Interviewer: The target is a bacterial acylphosphatase: MRKIGRNYYIYGRVQGVGFRYHTLDWGKKHGLYGYVYNRYDGSVNIKAFGTLEQMQQLEDWLKAGGPAGAKIEYYKSEECHVEKEVVDFHIRHSL

The starting antibody Fv, numbered sequentially along each chain, is: VH: QVQLVQSGAEVKKPGASVKVSCKASGYTFTDYNMHWVRQAPGQGLEWVGWIRIERGNTFYAQKFRGRVTMTRDTSISTAYMELSRLRSDDTAVYYCARGVRPYVPFGIGYWGRGTLVTVSS VL: QAVLTQPPSVSGAPGQRVTISCTGSSSDFDDSDLIHWYQQLPGTAPKLLIYGKGKRASGVPDRFSGSKSGTSASLAITGLQAEDEADYYCQSFEPPDMRSVFGGGTQLTVL

Predicted starting complex, target first:
Amino acid sequence: MRKIGRNYYIYGRVQGVGFRYHTLDWGKKHGLYGYVYNRYDGSVNIKAFGTLEQMQQLEDWLKAGGPAGAKIEYYKSEECHVEKEVVDFHIRHSL
Amino acid sequence: QVQLVQSGAEVKKPGASVKVSCKASGYTFTDYNMHWVRQAPGQGLEWVGWIRIERGNTFYAQKFRGRVTMTRDTSISTAYMELSRLRSDDTAVYYCARGVRPYVPFGIGYWGRGTLVTVSS
Amino acid sequence: QAVLTQPPSVSGAPGQRVTISCTGSSSDFDDSDLIHWYQQLPGTAPKLLIYGKGKRASGVPDRFSGSKSGTSASLAITGLQAEDEADYYCQSFEPPDMRSVFGGGTQLTVL
Repeated sequence: MRKIGRNYYIYGRVQGVGFRYHTLDWGKKHGLYGYVYNRYDGSVNIKAFGTLEQMQQLEDWLKAGGPAGAKIEYYKSEECHVEKEVVDFHIRHSL
Repeated sequence: QVQLVQSGAEVKKPGASVKVSCKASGYTFTDYNMHWVRQAPGQGLEWVGWIRIERGNTFYAQKFRGRVTMTRDTSISTAYMELSRLRSDDTAVYYCARGVRPYVPFGIGYWGRGTLVTVSS
Repeated sequence: QAVLTQPPSVSGAPGQRVTISCTGSSSDFDDSDLIHWYQQLPGTAPKLLIYGKGKRASGVPDRFSGSKSGTSASLAITGLQAEDEADYYCQSFEPPDMRSVFGGGTQLTVL
């Protein structure tokens, strides 16, 4: 299956609420490659590499409210290049 | 009730600095971002920048980089904008304005009444 | 650098529908960008009308609506009333830079 890349910019009460750890758990359970990190502006980014079906599952999860304890007010996504060296799902350092 | 009370009008000479204050009440100050927007007489709105109140991070329009500093004091729920090396074309009403939703930097929902800064040679 | 272009003025008679356009360049403006709309009555601070993907701010009548297609966004005002005479500004939001820019403003005259 061909992998695609998408970068999700997630805004709301999303930092300091366990968002990254719940997303890590979700990503591993769904076999998603990529990483999640906090941004300087208070948002959370998910860089996801996977199949179209996996992206749809991720977007469905975000639309349903994402991690418990978080409150997503808005998100935007865009296509990005697949980072071939990324072969798991992990948390990266904040920007 | 959300209120943003700004400091009074200022008259400055070219080359000086001005620091405008904005005291917030009626909401959790640290949950929202604060924007600064100016309007020269007879002109449109110009975004100056915003500050993430929780952490103090700032984002400035390129035009103002190097001349503007936005700060806050969470102990008194007050945001500040300081503009240095003033020129006559900095004459404007300066608004502080709170974001419409918590933790979201876009959509400016509540505006102060503005502070007139006049820069005259 | 994003530039948002609005007509300098529009007019309409009471009861009519008017629209105010807000156009960005294709390099600065796509379907994922957010457009916000503000009303400014003479001598007052601006007031938020429409934000995000067309959500009306609290207390804004449903005769105000926003839409966006491609590089253009529109504010529509139906059932035009005398108190709608004001300046109207669009504003874009552009992640990841977190920068914002206003359009030049549109003066609405109610005839």

Designer: Every structure and binding effect we discuss is a computed prediction, not a measurement.

Interviewer: What does heavy-chain F59N do?

Designer: The starting design has no reliable placement on the target, so the contacts of F59, in CDR-H2, are unknown. The mutant ranks worse.

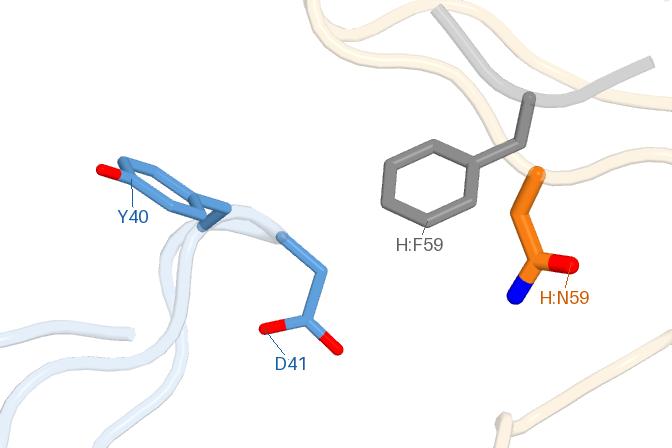
Heavy-chain F59N, with the old side chain gray, the new one orange, and target Y40 and D41 blue. These views use one predicted model apiece and draw its polar contacts as dashes; the text counts only contacts that most of the models share.

Interviewer: And heavy-chain P105N, in CDR-H3?

Designer: Predicted affinity decreases. Proline may help hold the loop's shape, but there is no dependable pose to check that against.

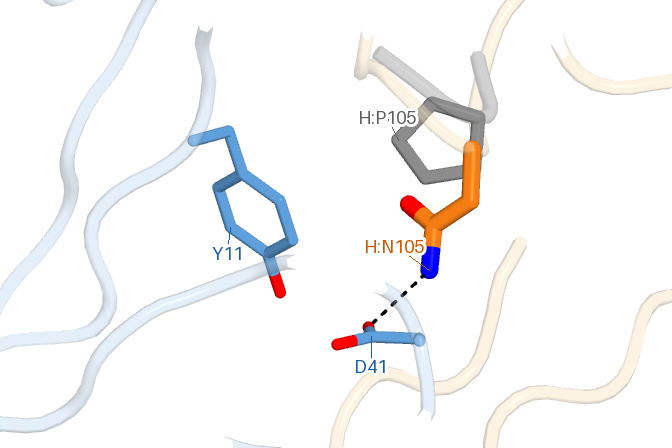
Heavy-chain P105N with target Y11 and D41.

Interviewer: Light-chain S32T adds a methyl group in CDR-L1. Does it matter?

Designer: It scores about level with the start, so serine stays.

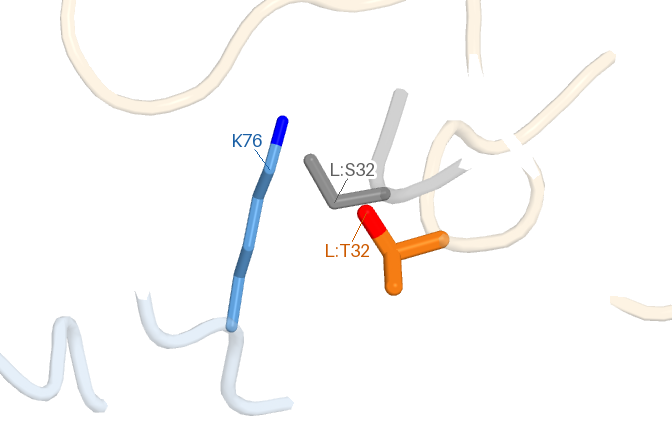
Light-chain S32T with target K76.

Interviewer: What about heavy-chain R52N, in CDR-H2?

Designer: With this shorter, neutral side chain, the antibody is less likely to bind, by the model. The placement is too uncertain to say why.

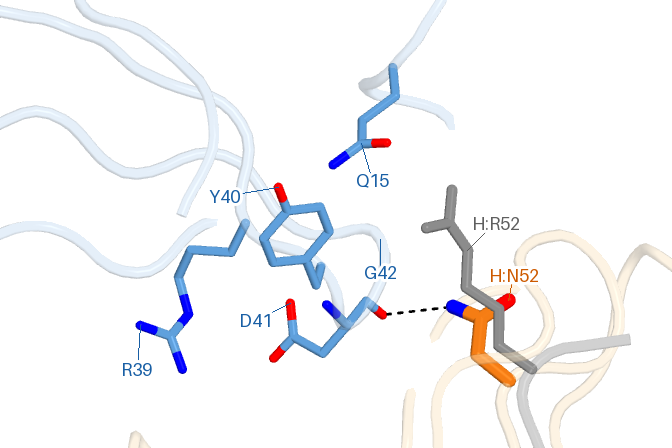
Heavy-chain R52N with target Q15 and R39 through G42.

Interviewer: And heavy-chain R52K, which keeps the charge?

Designer: It scores below the start too, suggesting that positive charge alone cannot replace arginine.

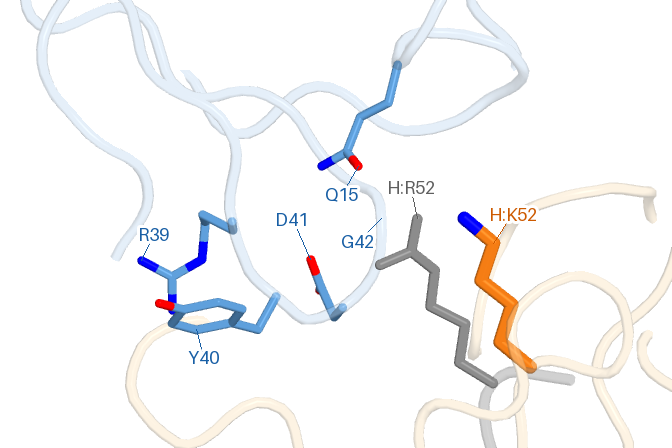
Heavy-chain R52K with target Q15 and R39 through G42.

Interviewer: How does heavy-chain N57M fare?

Designer: It swaps a polar amide in CDR-H2 for a longer, hydrophobic side chain, and ranks worse. Neither version has a trustworthy pose to explain that.

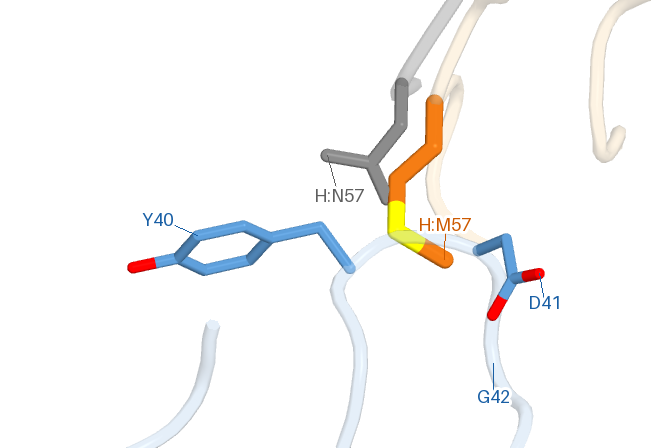
Heavy-chain N57M with target Y40, D41 and G42.

Interviewer: Light-chain D28K reverses a charge in CDR-L1. What follows?

Designer: The aspartate's contacts are unknown. Predicted affinity increases greatly, and this becomes the working design. The antibody now has a credible pose, yet the lysine makes no consistent target contact, so direct contacts don't explain the gain.

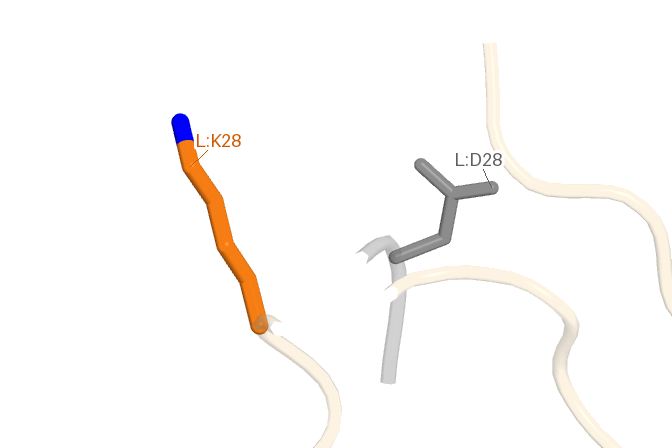
Light-chain D28K, with the old binder overlaid on the new pose.

Interviewer: What happens with light-chain S32D?

Designer: The serine makes a backbone hydrogen bond to target Y74 and rests against target K76. The mutant scores below the working design. Aspartate keeps both contacts, so the cause is unclear, but a nearby lysine evidently doesn't guarantee that an acid helps.

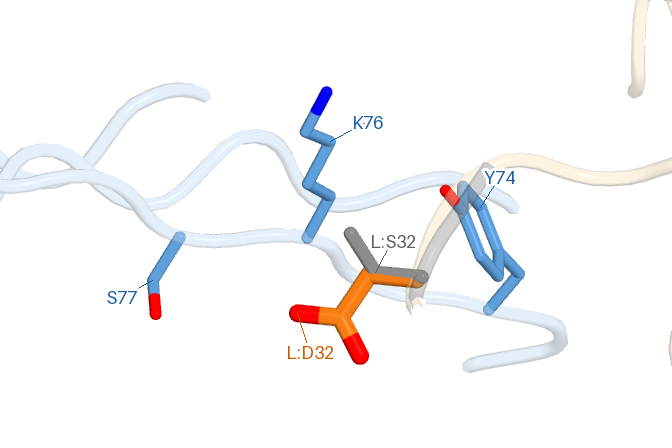
Light-chain S32D with target Y74, K76 and S77.

Interviewer: How does heavy-chain R52K do in this background?

Designer: Here the arginine hydrogen-bonds to the target's Q15 and Y40 backbone, and lies against its G42. Predicted affinity decreases. Lysine only grazes target Y40, D41 and G42. Light-chain K28 and D30 gain salt bridges to target E78 and K76, while light-chain S32 loses its bond to target Y74. Arginine's branched tip probably bridges partners that neither lysine nor asparagine can.

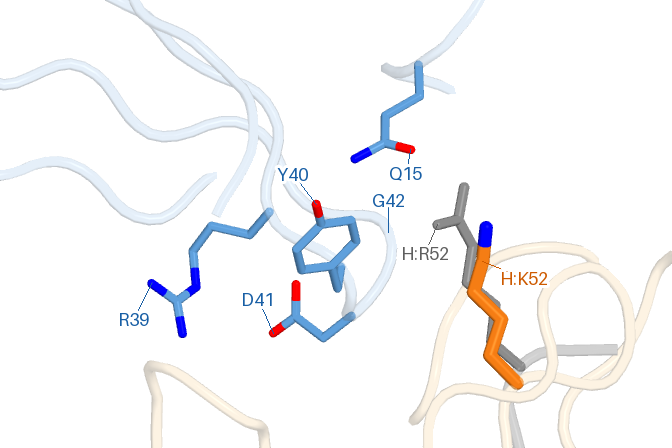
Heavy-chain R52K with target Q15 and R39 through G42.

Interviewer: And light-chain D30N, in CDR-L1?

Designer: The aspartate just brushes target K76. The mutant ranks better, and the change joins the working design. Asparagine hydrogen-bonds to the backbone of target S77, and light-chain D33 settles against target K76. The likely advantage is that an amide can donate a hydrogen bond, which a carboxylate cannot.

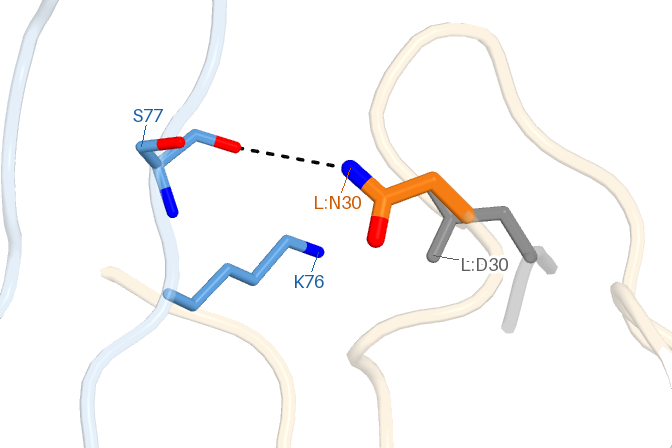
Light-chain D30N with target K76 and S77.

Interviewer: Heavy-chain F106E puts an acid in CDR-H3. What is the effect?

Designer: The phenylalanine lies against target E73 and Y74. Predicted affinity is about unchanged, so it stays. Glutamate still touches target Y74. Heavy-chain R101 gains contacts with target E73, while light-chain D97 loses bonds to target R39 and D41, so gains and losses may cancel.

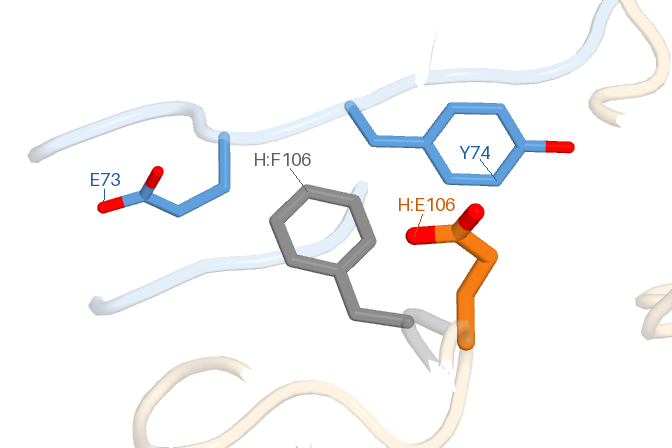
Heavy-chain F106E with target E73 and Y74.

Interviewer: What about light-chain D33F?

Designer: This CDR-L1 aspartate sits against target K76 and forms a salt bridge with it. The mutant is less likely to bind, by the model. Phenylalanine finds no lasting contact, and light-chain K28 loses a backbone hydrogen bond to target K76. Losing the charge pair is the probable cost.

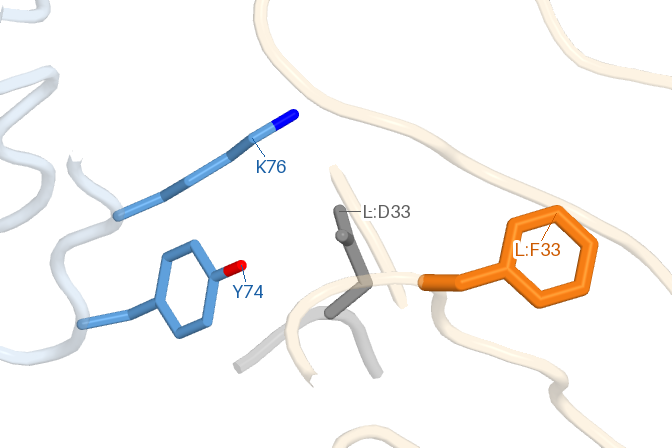
Light-chain D33F with target Y74 and K76.

Interviewer: Light-chain F93Y adds a hydroxyl in CDR-L3. How does it compare?

Designer: The phenylalanine has no consistent contact with the target. The mutant scores above the working design and replaces it. Tyrosine leans on target Y11 and hydrogen-bonds to target D41, so the hydroxyl plausibly anchors the ring. Heavy-chain F106 and light-chain P95 also meet target Y11 now. Light-chain D97 gives up its bonds to target R39 and D41, but escapes the latter's like charge.

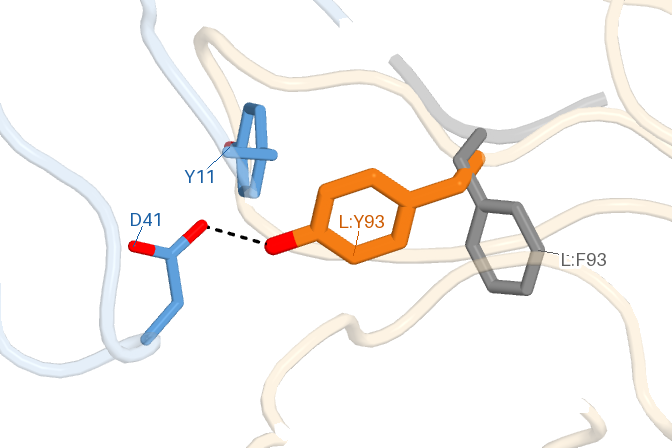
Light-chain F93Y with target Y11 and D41.

Interviewer: And light-chain S32N?

Designer: Besides contacting target Y74 and K76, the serine now hydrogen-bonds to the backbone of target S77. The mutant ranks worse. Asparagine keeps the first two contacts but lacks that bond, and light-chain N30 loses its bonds to target K76 and S77. The larger amide may disturb this network.

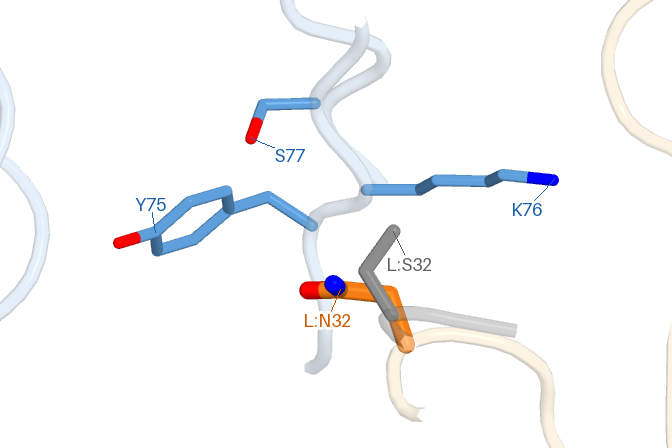
Light-chain S32N with target Y75, K76 and S77.

Interviewer: Heavy-chain F59M keeps that position hydrophobic. What happens?

Designer: The ring rests on target Y40 and D41. Predicted affinity decreases sharply. Methionine hardly reaches target Y40. Despite some new contacts elsewhere, heavy-chain R52 loses its bond to target Q15, and light-chain Y93 leaves target Y11. Since asparagine also does worse, a flat aromatic surface seems to matter here.

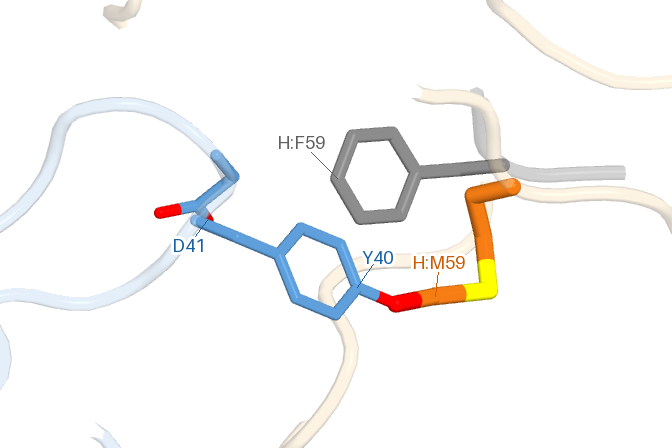
Heavy-chain F59M with target Y40 and D41.

Interviewer: What does heavy-chain V104T do?

Designer: This CDR-H3 valine touches target Y11 and E73. The mutant ranks about the same, and valine is kept. Threonine holds on to target Y11, though heavy-chain F106 slips off that ring. Its similar branched shape probably suffices.

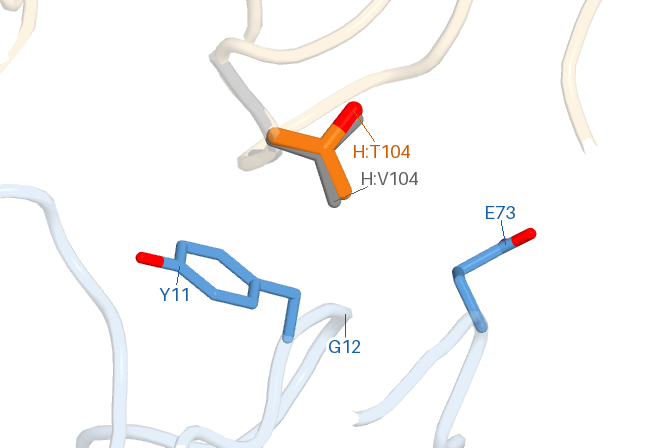
Heavy-chain V104T with target Y11, G12 and E73.

Interviewer: And light-chain P95G, in CDR-L3?

Designer: The proline nestles against target Y9, Y11 and K76, with a backbone hydrogen bond to target R39. The mutant scores far below the working design. Glycine only skims target K76. Light-chain K28, N30 and Y93 each lose a contact, although light-chain D97 and M98 each gain one. Proline likely supplies both packing surface and loop rigidity.

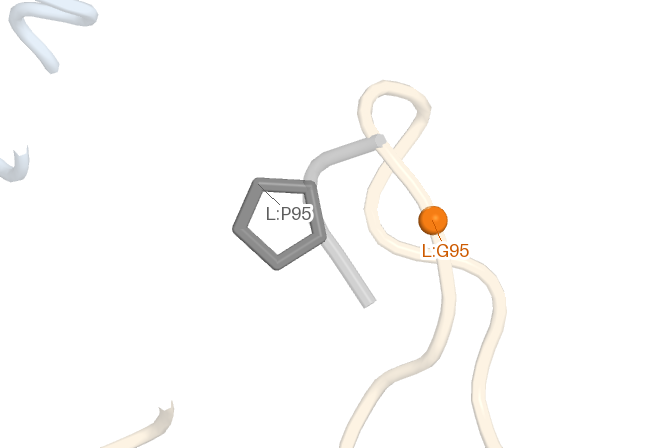
Light-chain P95G, with the old binder overlaid on the new pose.

Interviewer: How about heavy-chain F106L?

Designer: The ring now contacts target Y11 and Y74. Predicted affinity holds roughly steady, so phenylalanine remains. Leucine keeps only the contact with target Y74, as glutamate does, which suggests that an aromatic ring is optional here.

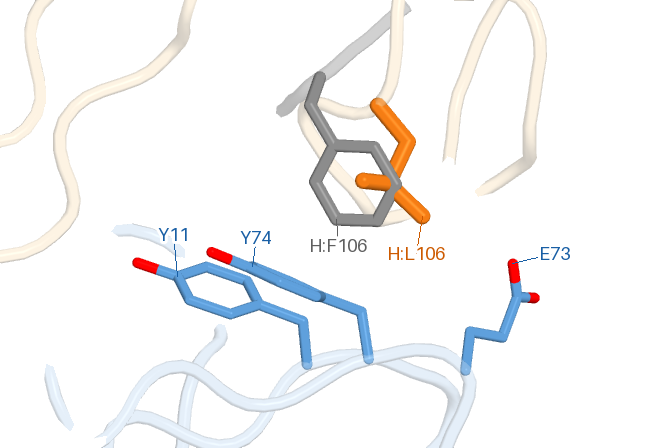
Heavy-chain F106L with target Y11, E73 and Y74.

Interviewer: Which design is best overall?

Designer: Light-chain D28K/D30N/F93Y, which ranks far better than the start and has a confidently predicted interface. Its sequence is: VH: QVQLVQSGAEVKKPGASVKVSCKASGYTFTDYNMHWVRQAPGQGLEWVGWIRIERGNTFYAQKFRGRVTMTRDTSISTAYMELSRLRSDDTAVYYCARGVRPYVPFGIGYWGRGTLVTVSS VL: QAVLTQPPSVSGAPGQRVTISCTGSSSKFNDSDLIHWYQQLPGTAPKLLIYGKGKRASGVPDRFSGSKSGTSASLAITGLQAEDEADYYCQSYEPPDMRSVFGGGTQLTVL

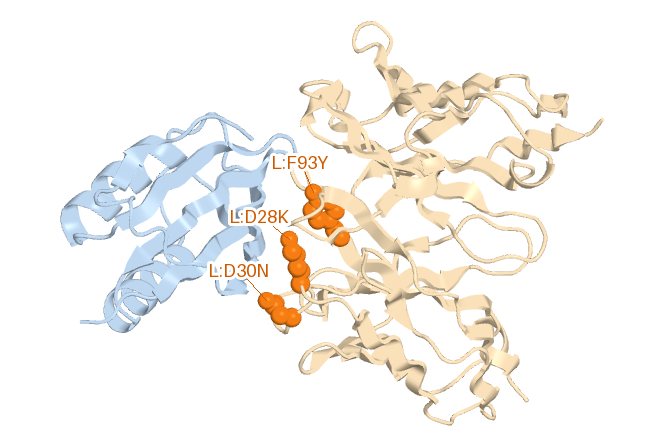
The final complex, with the target pale blue, the binder pale orange, and side chains that differ from the start as orange spheres.

Interviewer: So what does this target want from a binder?

Designer: Around target Y9 and Y11, the predictions favor rings: light-chain P95, heavy-chain P105, and light-chain Y93, which also hydrogen-bonds to target D41. At the target's Y40 loop, they favor aromatic heavy-chain F59 and the hydrogen bonds of heavy-chain R52.

Along the target strand from Y74 to S77, they favor polar light-chain residues: an amide at 30, a small hydroxyl side chain at 32, and an acid at 33 to pair with target K76. Lysine is strongly preferred to aspartate at light-chain 28, although its only final contact is a backbone hydrogen bond to target K76.

Heavy-chain 104 tolerates threonine, and heavy-chain 106 tolerates leucine or glutamate. The predictions argue against methionine at heavy-chain 57, lysine or asparagine at heavy-chain 52, aspartate or asparagine at light-chain 32, and phenylalanine at light-chain 33. Above all, they disfavor giving up the rings of heavy-chain F59 and light-chain P95.